Biochemist: The target is the co-chaperonin GroES from a Planctomycetota bacterium, the lid that caps the GroEL folding chamber. The binder is a 91-residue minibinder. Every structure and every binding outcome we discuss is computed from modelled complexes, not measured.

Target sequence: MAKTAKIAFTPIEDRVLVQPVAAETVSASGIVLPDSAQEAPNRGQVVAAGPGRRNKDGSRAEMPVAVGDEVIYGPYAGAKVELNGVEYKILRADEILAKLG

Starting binder sequence: SRMEKLIELVKEMIAEFKEMIENGEEPYDELLAEYYEEAKEEGFTDFEEMIEEASEVLEENEDMSSEDKKIFMIMFVSVAEDLVKELEANQ

In silico complex, binder last:
Amino acid sequence: MAKTAKIAFTPIEDRVLVQPVAAETVSASGIVLPDSAQEAPNRGQVVAAGPGRRNKDGSRAEMPVAVGDEVIYGPYAGAKVELNGVEYKILRADEILAKLG
Amino acid sequence: SRMEKLIELVKEMIAEFKEMIENGEEPYDELLAEYYEEAKEEGFTDFEEMIEEASEVLEENEDMSSEDKKIFMIMFVSVAEDLVKELEANQ
């Protein structure tokens, strides 16, 4: 499986660039997933992450994710963008629902 | 008011960048510099710092393709829109 292309910039503030991962047709346990589960994936790999939101005192809020993390985000979260035929999502850190471990 | 002036300035910048992105125009650094100077002259420190951060990314990544720059600028506009929401909540 090909990994994402390297992103040429660091996002600003709390922004995170995520490459959506295609839904699996077979779960880790071998169960075939229905098509509706495949049409709702809000799962992806973090390819770039900003330094964190600037606080009033000039410090940075801690980012909940780092490059390489796999995350789950809301079904309508983020802005869709395309780079060289590859789709990405621009998310706020607070739009990330979970890290997969 | 000073708050209203800041809100209007950020909204004006957002509109200009959205138009530039849509039209495929590329002198993002020139427009950032214009708004940086106005933010500095007006003493809008948070706005000035936001612009400076974006300018530094563009400077540090001279090799960005046009598409990478576009994605970054979409991201920057999103951050600016959050600033407007915060300022309006504090009116």
């Amino acid at each position: 499986m090909a990994k994402t292309a390297k992103i040429a910039f660091t996002p600003i503030e709390d922004r995170v660039l995520v490459q959506p991962v295609a839904a699996e047709t077979v779960s880790a346990s071998g169960i075939v997933l229905p098509d509706s589960a495949q049409e709702a994936p809000n799962r992806g790999q973090v390819v770039a992450a900003g330094p964190g939101r600037r606080n009033k005192d000039g410090s940075r809020a801690e980012m909940p994710v780092a490059v390489g993390d796999e995350v789950i985000y809301g079904p309508y979260a983020g802005a869709k963008v395309e780079l060289n035929g590859v789709e990405y999502k621009i998310l706020r850190a607070d739009e990330i629902l979970a890290k997969l471990g | 008011s000073r708050m209203e002036k800041l809100i209007e300035l950020v909204k004006e910048m957002i509109a200009e960048f959205k138009e530039m992105i849509e039209n495929g125009e590329e002198p993002y650094d020139e427009l950032l510099a214009e708004y940086y100077e106005e933010a500095k002259e007006e003493g809008f420190t948070d706005f000035e710092e936001m612009i400076e951060e974006a300018s530094e990314v563009l400077e540090e990544n001279e090799d960005m393709s046009s598409e990478d720059k576009k994605i970054f600028m979409i991201m920057f506009v999103s951050v600016a829109e959050d600033l407007v929401k915060e300022l309006e909540a504090n009116q």

How does the starting design sit?

Structural biologist: Two binder helices do the work in the model. Helix 4 lays Ile71, Phe72, Ile74, Met75 and Phe76 over a greasy target patch that includes Phe9, Ile12, Val81, Leu83 and Ile90. Further along it, Val79 touches target Ile12, Glu13 and Arg15, while Ser78 and Asp82 hold Arg15. Helix 3 supplies Glu49 and Glu53, which form salt bridges with target Arg54, and Glu53 also reaches Arg60. That starting design is our first baseline.

Biochemist: Begin in helix 4 with F72P, where an aromatic that touches target Phe9 and Ile12 becomes proline. Better, worse or a tie?

Structural biologist: Better, by prediction, so F72P becomes the baseline. Pro72 keeps Phe9 but gives up Ile12, and binder Val57 newly reaches Phe9. Elsewhere Glu49 loses its salt bridge with Arg54. The contacts don't explain the gain, especially as proline is usually awkward in a helix.

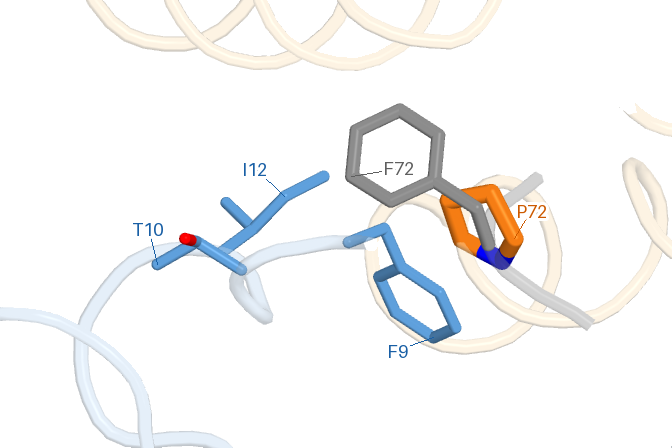
Close-up of F72P with the old side chain in gray, the new one in orange and target residues Phe9, Thr10 and Ile12 in blue. Only one of the repeated predictions is pictured each time, with dashes for its possible hydrogen bonds; the text goes by what most predictions agree on, which may be fewer bonds.

Biochemist: Next is V79M, also in helix 4, facing target Glu13 and Arg15. Does the longer side chain help, hurt or do nothing?

Structural biologist: It's expected to hurt, badly, and the baseline stays. Val79 rests against Glu13 and Arg15, but with methionine the model no longer settles on a reliable placement for the binder. Perhaps the longer chain is too big for the space valine fills.

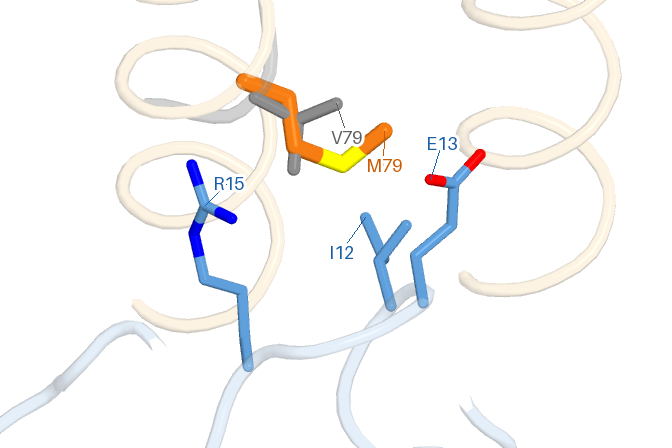
Close-up of V79M with target residues Ile12, Glu13 and Arg15.

Biochemist: Now a four-part mutant along helix 4: I71W/P72M/S78E/D82E. Is binding preserved?

Structural biologist: No, the prediction is a large reduction, and the baseline is unchanged. In the baseline, Ile71 touches target Phe9, Val81 and Leu83, Pro72 touches Phe9, and Ser78 and Asp82 hold Arg15. The mutant has no dependable pose, so none of those contacts can be counted on. With four mutations together, we can't say which is to blame.

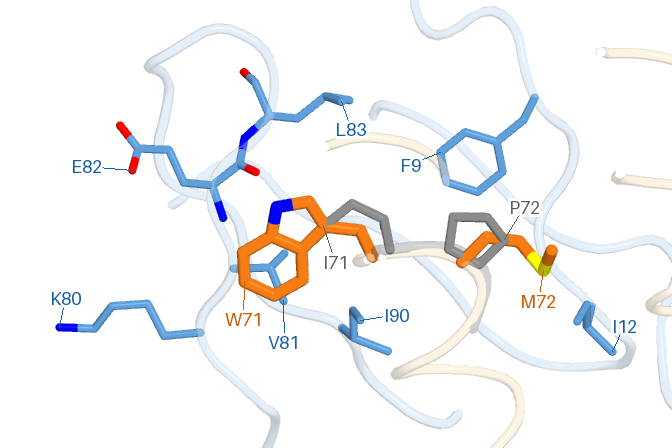
Close-up of I71W and P72M, laid onto the earlier design's pose, with target residues Phe9, Ile12, Lys80, Val81, Glu82, Leu83 and Ile90.

Biochemist: Then E49D/D68E, which shortens one acid in helix 3 and lengthens another in helix 4. How would you tag it?

Structural biologist: Better, in the model, and it becomes the baseline. Glu49 only grazes target Arg54, while Asp49 sits firmly against it. Residue 68 touches Leu83 before and after. Ile71 also picks up target Leu17, and Phe76 and Val79 pick up Ile12. The two mutations came together, so neither gets the credit alone.

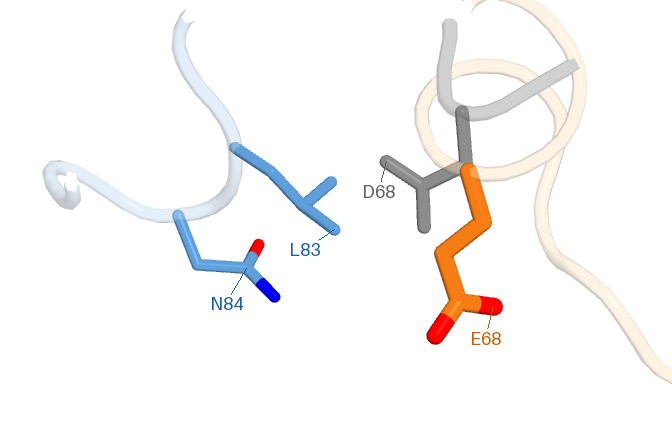
Close-up of D68E with target residues Leu83 and Asn84.

Biochemist: Back to position 79 with V79N, similar in size to valine but polar. Helps, hurts or neutral?

Structural biologist: Hurts, by a wide margin in the predictions, so the baseline stands. Val79 now touches target Ile12, Glu13 and Arg15, and with asparagine the model finds no trustworthy pose. A likely reason is that a polar amide is a poor partner for Ile12.

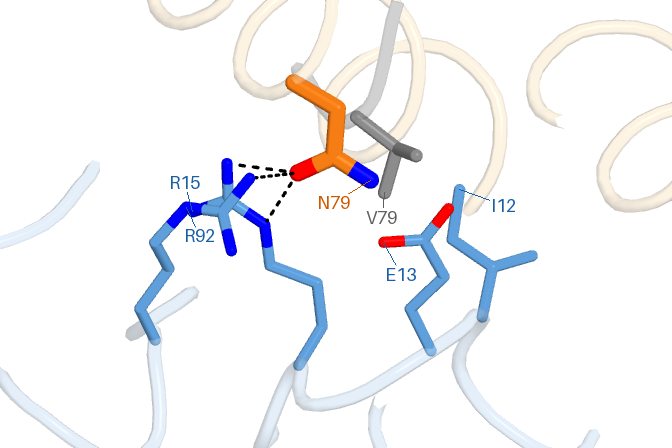
Close-up of V79N with target residues Ile12, Glu13, Arg15 and Arg92.

Biochemist: In helix 3, D49E/E53K restores the longer acid at 49 and reverses the charge at 53. Does binding survive?

Structural biologist: No, it's predicted to be far weaker, and the baseline holds. Glu49 does form a salt bridge with target Arg54. But Glu53 had touched Ile12, hydrogen-bonded to the backbone of Glu13 and paired with Arg60, and Lys53 keeps none of that. It ends up near Arg54, where two positive charges probably repel.

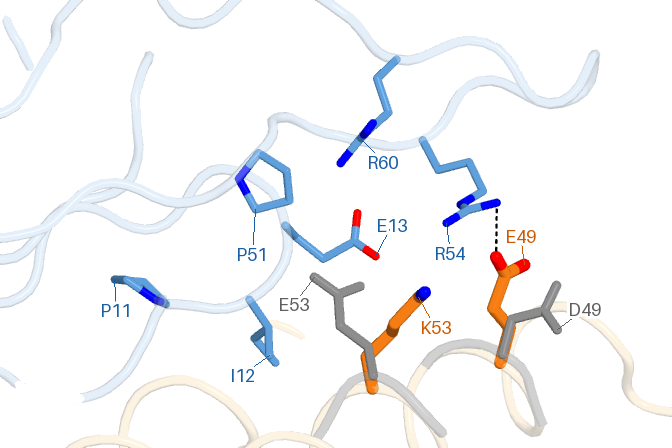
Close-up of D49E and E53K with target residues Pro11, Ile12, Glu13, Pro51, Arg54 and Arg60.

Biochemist: M75I swaps one hydrophobic for another in the middle of helix 4. Better, worse or a tie?

Structural biologist: A tie, as modelled, so the baseline isn't replaced. Met75 touches target Phe9, Pro11, Arg15, Leu17 and Ile90, and Ile75 keeps all but Leu17. Both side chains are greasy, which probably explains why so little changes.

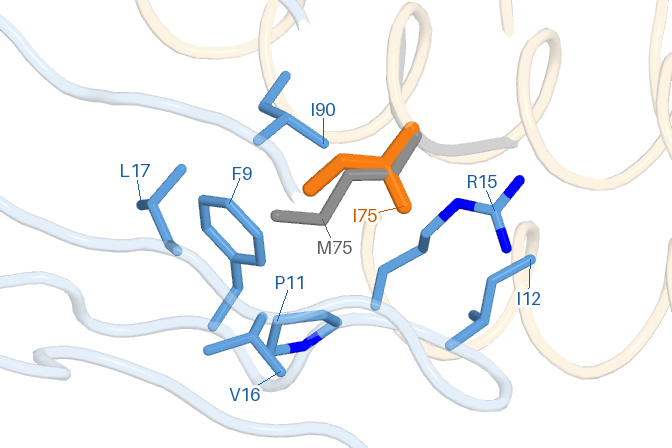
Close-up of M75I with target residues Phe9, Pro11, Ile12, Arg15, Val16, Leu17 and Ile90.

Biochemist: How do you rate I74T/S78Y, a polar residue at 74 and a large aromatic at 78?

Structural biologist: It hurts, and the computed loss is large, so we keep the baseline. Thr74 still touches target Ile90 and adds Val81. Ser78 had bonded to Arg15 through both its backbone and its side chain. Tyr78 trades that for a broad set of contacts, including Gly78, Ile90 and Arg92, plus a hydrogen bond to Glu95. The binder shifts, though, and Glu53 loses its bond to the Glu13 backbone. Tyrosine's bulk may be what forces the move, but the mutations weren't separated.

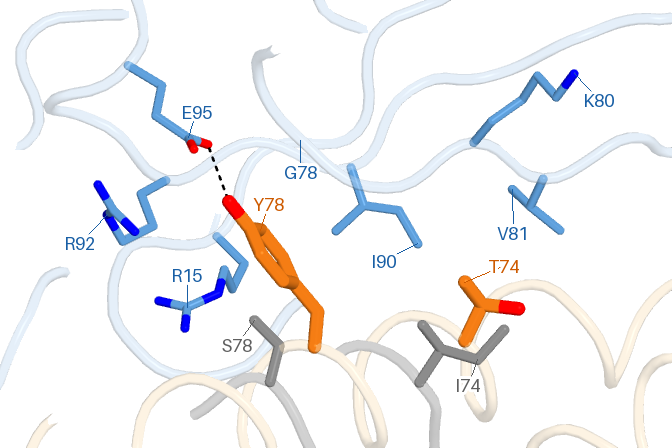
Close-up of I74T and S78Y with target residues Arg15, Gly78, Lys80, Val81, Ile90, Arg92 and Glu95.

Biochemist: D49G/I74M/M75L/V79I removes an acid and reshuffles three hydrophobics. Is binding preserved?

Structural biologist: No, the model expects it to be much reduced, and the baseline remains. Asp49 had touched target Arg54, Ile74 had touched Ile90, and Met75 and Val79 had covered the stretch from Phe9 to Leu17. The mutant gives no reliable pose, and the contacts can't tell us which of the four does the damage.

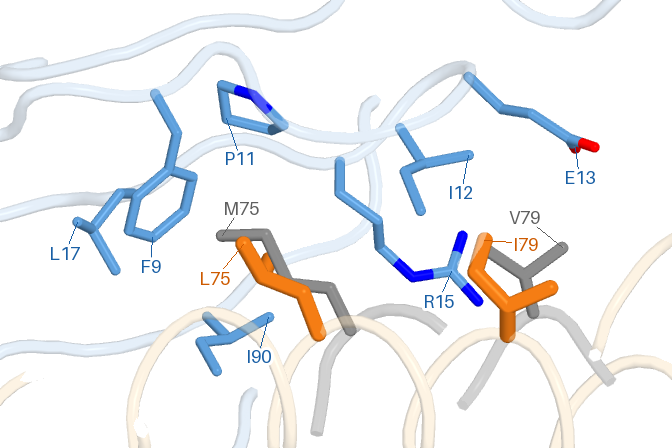
Close-up of M75L and V79I with target residues Phe9, Pro11, Ile12, Glu13, Arg15, Leu17 and Ile90.

Biochemist: The baseline still has proline at 72. What tag does P72L get?

Structural biologist: Better, again by prediction, and it is carried forward. Leu72 touches target Phe9 just as Pro72 did. The changes are elsewhere: Glu68 now touches Ala8 and hydrogen-bonds to its backbone, Glu53 touches Glu13, and Ile71 lets go of Leu17. One possible reason is that leucine suits a helix better than proline.

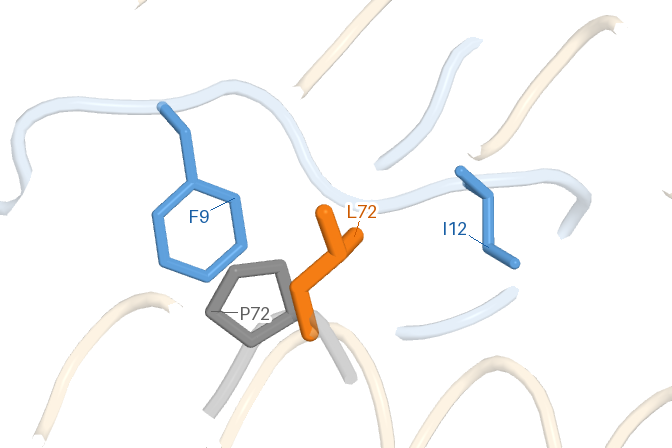
Close-up of P72L with target residues Phe9 and Ile12.

Biochemist: E68Q/I74V/F76H/D82E spreads four changes over helix 4. Helps, hurts or neutral?

Structural biologist: Hurts, the model says, so the baseline stays. Gln68 loses the hydrogen bond to target Ala8 but keeps Phe9 and Leu83. Val74 holds Ile90 and gains Val81. His76 only brushes Ile12, where Phe76 sat firmly. Glu82 keeps the salt bridge with Arg15 but comes close to the like-charged Asp14. Any of these losses could matter, and the mutant doesn't separate them.

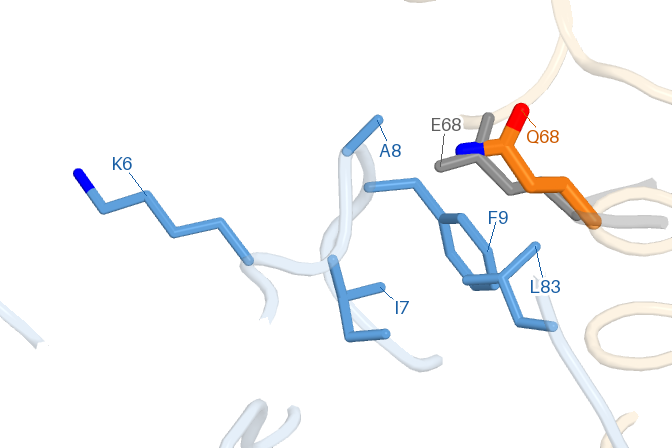
Close-up of E68Q with target residues Lys6, Ile7, Ala8, Phe9 and Leu83.

Biochemist: E53N takes the charge off position 53 and changes nothing else. Does the binder still hold?

Structural biologist: Less well, since predicted binding is reduced, and the baseline is kept. Glu53 touches target Ile12 and Glu13, bonds to the Glu13 backbone and pairs with Arg60. Asn53 only skims all three residues. Without a negative charge it can't form the salt bridge, which probably accounts for part of the loss.

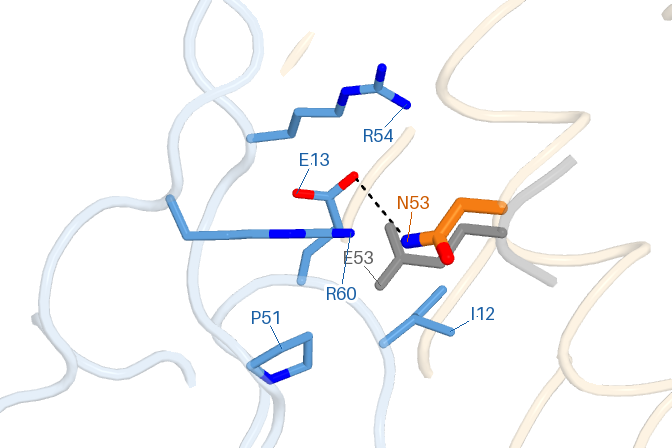
Close-up of E53N with target residues Ile12, Glu13, Pro51, Arg54 and Arg60.

Biochemist: D46S/D82Q neutralises two acids, one in helix 3 and one in helix 4. Better, worse or a tie?

Structural biologist: Worse, in the predictions, and the baseline doesn't move. Residue 46 has no steady target contact either way. At 82, a salt bridge with target Arg15 becomes an ordinary hydrogen bond. Losing that charge pairing is the likelier cause, though D46S isn't ruled out.

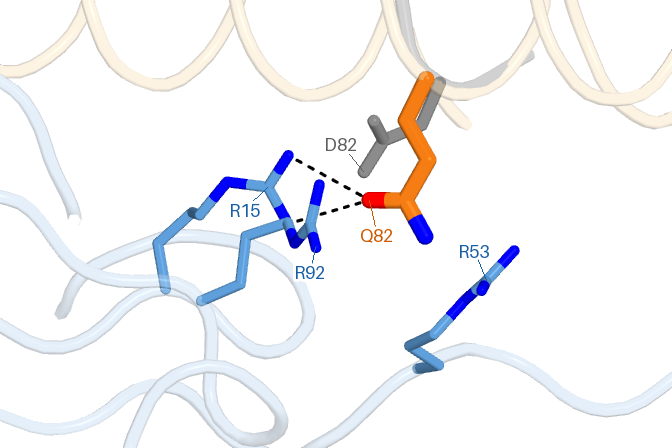
Close-up of D82Q with target residues Arg15, Arg53 and Arg92.

Biochemist: P27G/M50I/E56D/V84A changes four residues that don't steadily touch the target. How do you rate it?

Structural biologist: It helps, according to the model, and becomes the baseline. The only new contact is slight, Ile50 grazing target Glu13. The contacts don't explain the gain. It may come from the binder's own folding, but that's a guess, and the four can't be told apart.

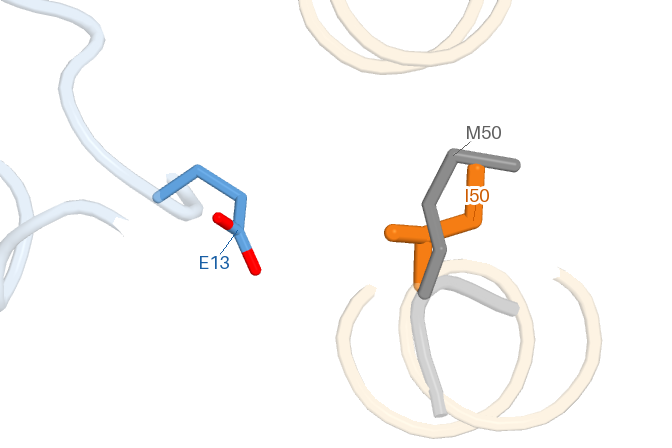
Close-up of M50I with target residue Glu13.

Biochemist: E53A cuts the side chain at 53 back to a stub. Is binding preserved?

Structural biologist: No, it's predicted to drop sharply, and the baseline stands. Alanine can't make the salt bridge with target Arg60 or the side-chain hydrogen bond to the Glu13 backbone, and the model loses any dependable pose.

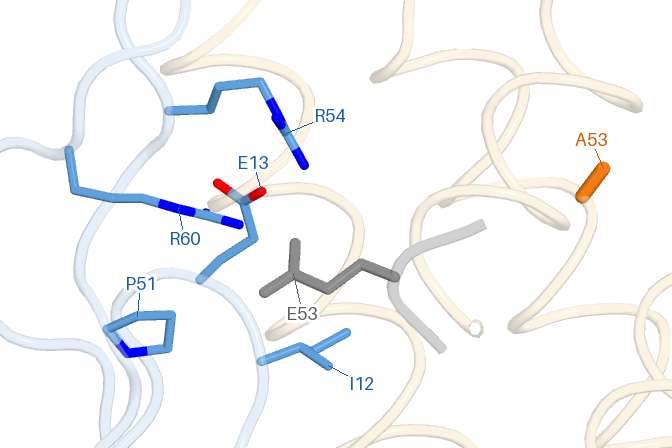
Close-up of E53A, laid onto the earlier design's pose, with target residues Ile12, Glu13, Pro51, Arg54 and Arg60.

Biochemist: D49Y/E53D/E67Y/I74L puts in two tyrosines, a shorter acid at 53 and a leucine at 74. What's the tag?

Structural biologist: Worse, and by a lot in the model, so the baseline stays. Tyr49 gains target Lys56 and Gly58 while keeping Arg54. Asp53 keeps a salt bridge with Arg60 and adds Arg54, but loses the bond to the Glu13 backbone. Tyr67 swaps a bond at Asn84 for one at Glu82, Leu74 barely reaches Ile90, and Glu68 loses Ala8. New contacts evidently don't make up for the rest, and no single mutation can be blamed.

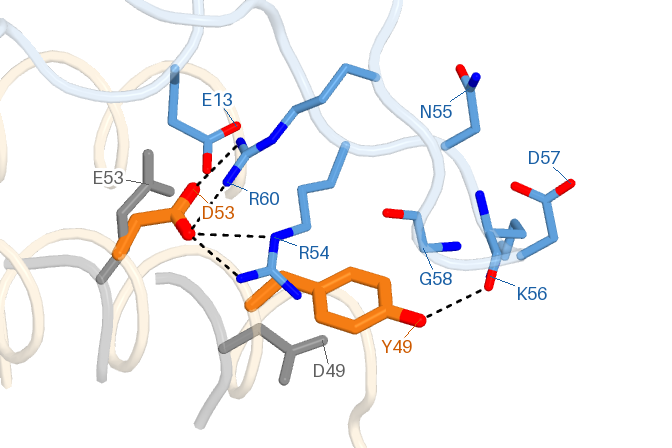
Close-up of D49Y and E53D with target residues Glu13, Arg54, Asn55, Lys56, Asp57, Gly58 and Arg60.

Biochemist: And E53R/E67R/M75I/F76H, with two acids turned into arginines?

Structural biologist: It hurts, with a large predicted loss, and the baseline is unchanged. Arg53 still touches target Ile12 but now sits near the like-charged Arg60, where Glu53 had a salt bridge. Arg67 bonds to the Glu82 backbone instead of Asn84's, and His76 only grazes Ile12. M75I was neutral by itself in an earlier baseline, so the charge reversal at 53 is a stronger suspect, though not an isolated one.

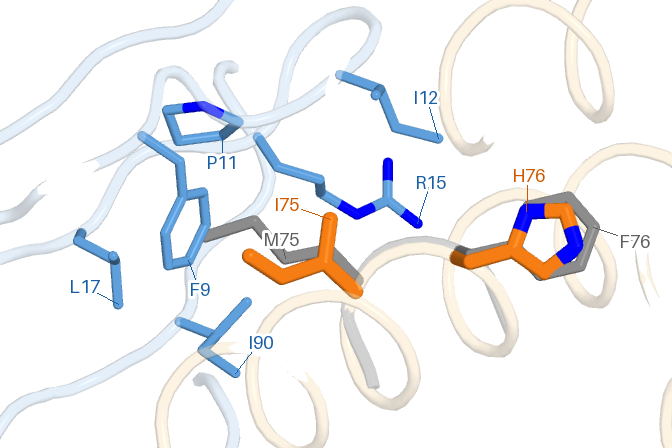
Close-up of M75I and F76H with target residues Phe9, Pro11, Ile12, Arg15, Leu17 and Ile90.

Biochemist: So which design finishes on top?

Structural biologist: The P27G/M50I/E56D/V84A mutant, which also carries E49D, D68E and leucine at 72. It's predicted to bind far better than the starting design.

Final binder sequence: SRMEKLIELVKEMIAEFKEMIENGEEGYDELLAEYYEEAKEEGFTDFEDIIEEASDVLEENEDMSSEEKKILMIMFVSVAEDLAKELEANQ

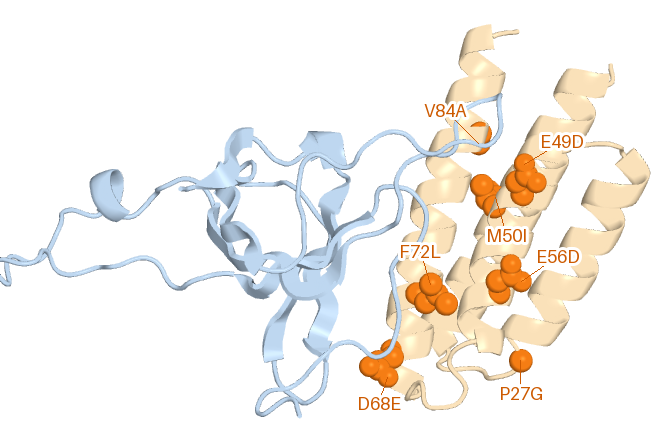
The whole final complex, with the target in pale blue, the binder in pale orange and the side chains that differ from the start as orange spheres.

Biochemist: What does this target want from a binder?

Structural biologist: The predictions favor a greasy helix flanked by acids. On helix 4, Ile71, Leu72, Ile74, Met75 and Phe76 cover target Phe9, Ile12, Val81, Leu83 and Ile90. Position 75 accepts isoleucine, and 72 does better with leucine than proline. Histidine at 76 appears only in losing combinations, so it's suspect rather than condemned.

Position 79 wants valine: methionine and asparagine each fail alone, and isoleucine fails in company. Keep Ser78 small and Asp82 negative, both facing target Arg15, though the evidence there comes from combined mutations.

On helix 3, Glu53 matters most. Asparagine and alanine each lose alone, and every combination that replaces it loses too, even with aspartate. Avoid positive charge there, because target Arg54 and Arg60 are close by. Asp49 against Arg54 and Glu68 at Ala8 look useful, but neither has been tested alone. Finally, don't judge a mutant by its number of new contacts: tyrosines at 49 and 78 bring plenty, in mutants that are still predicted to bind far worse.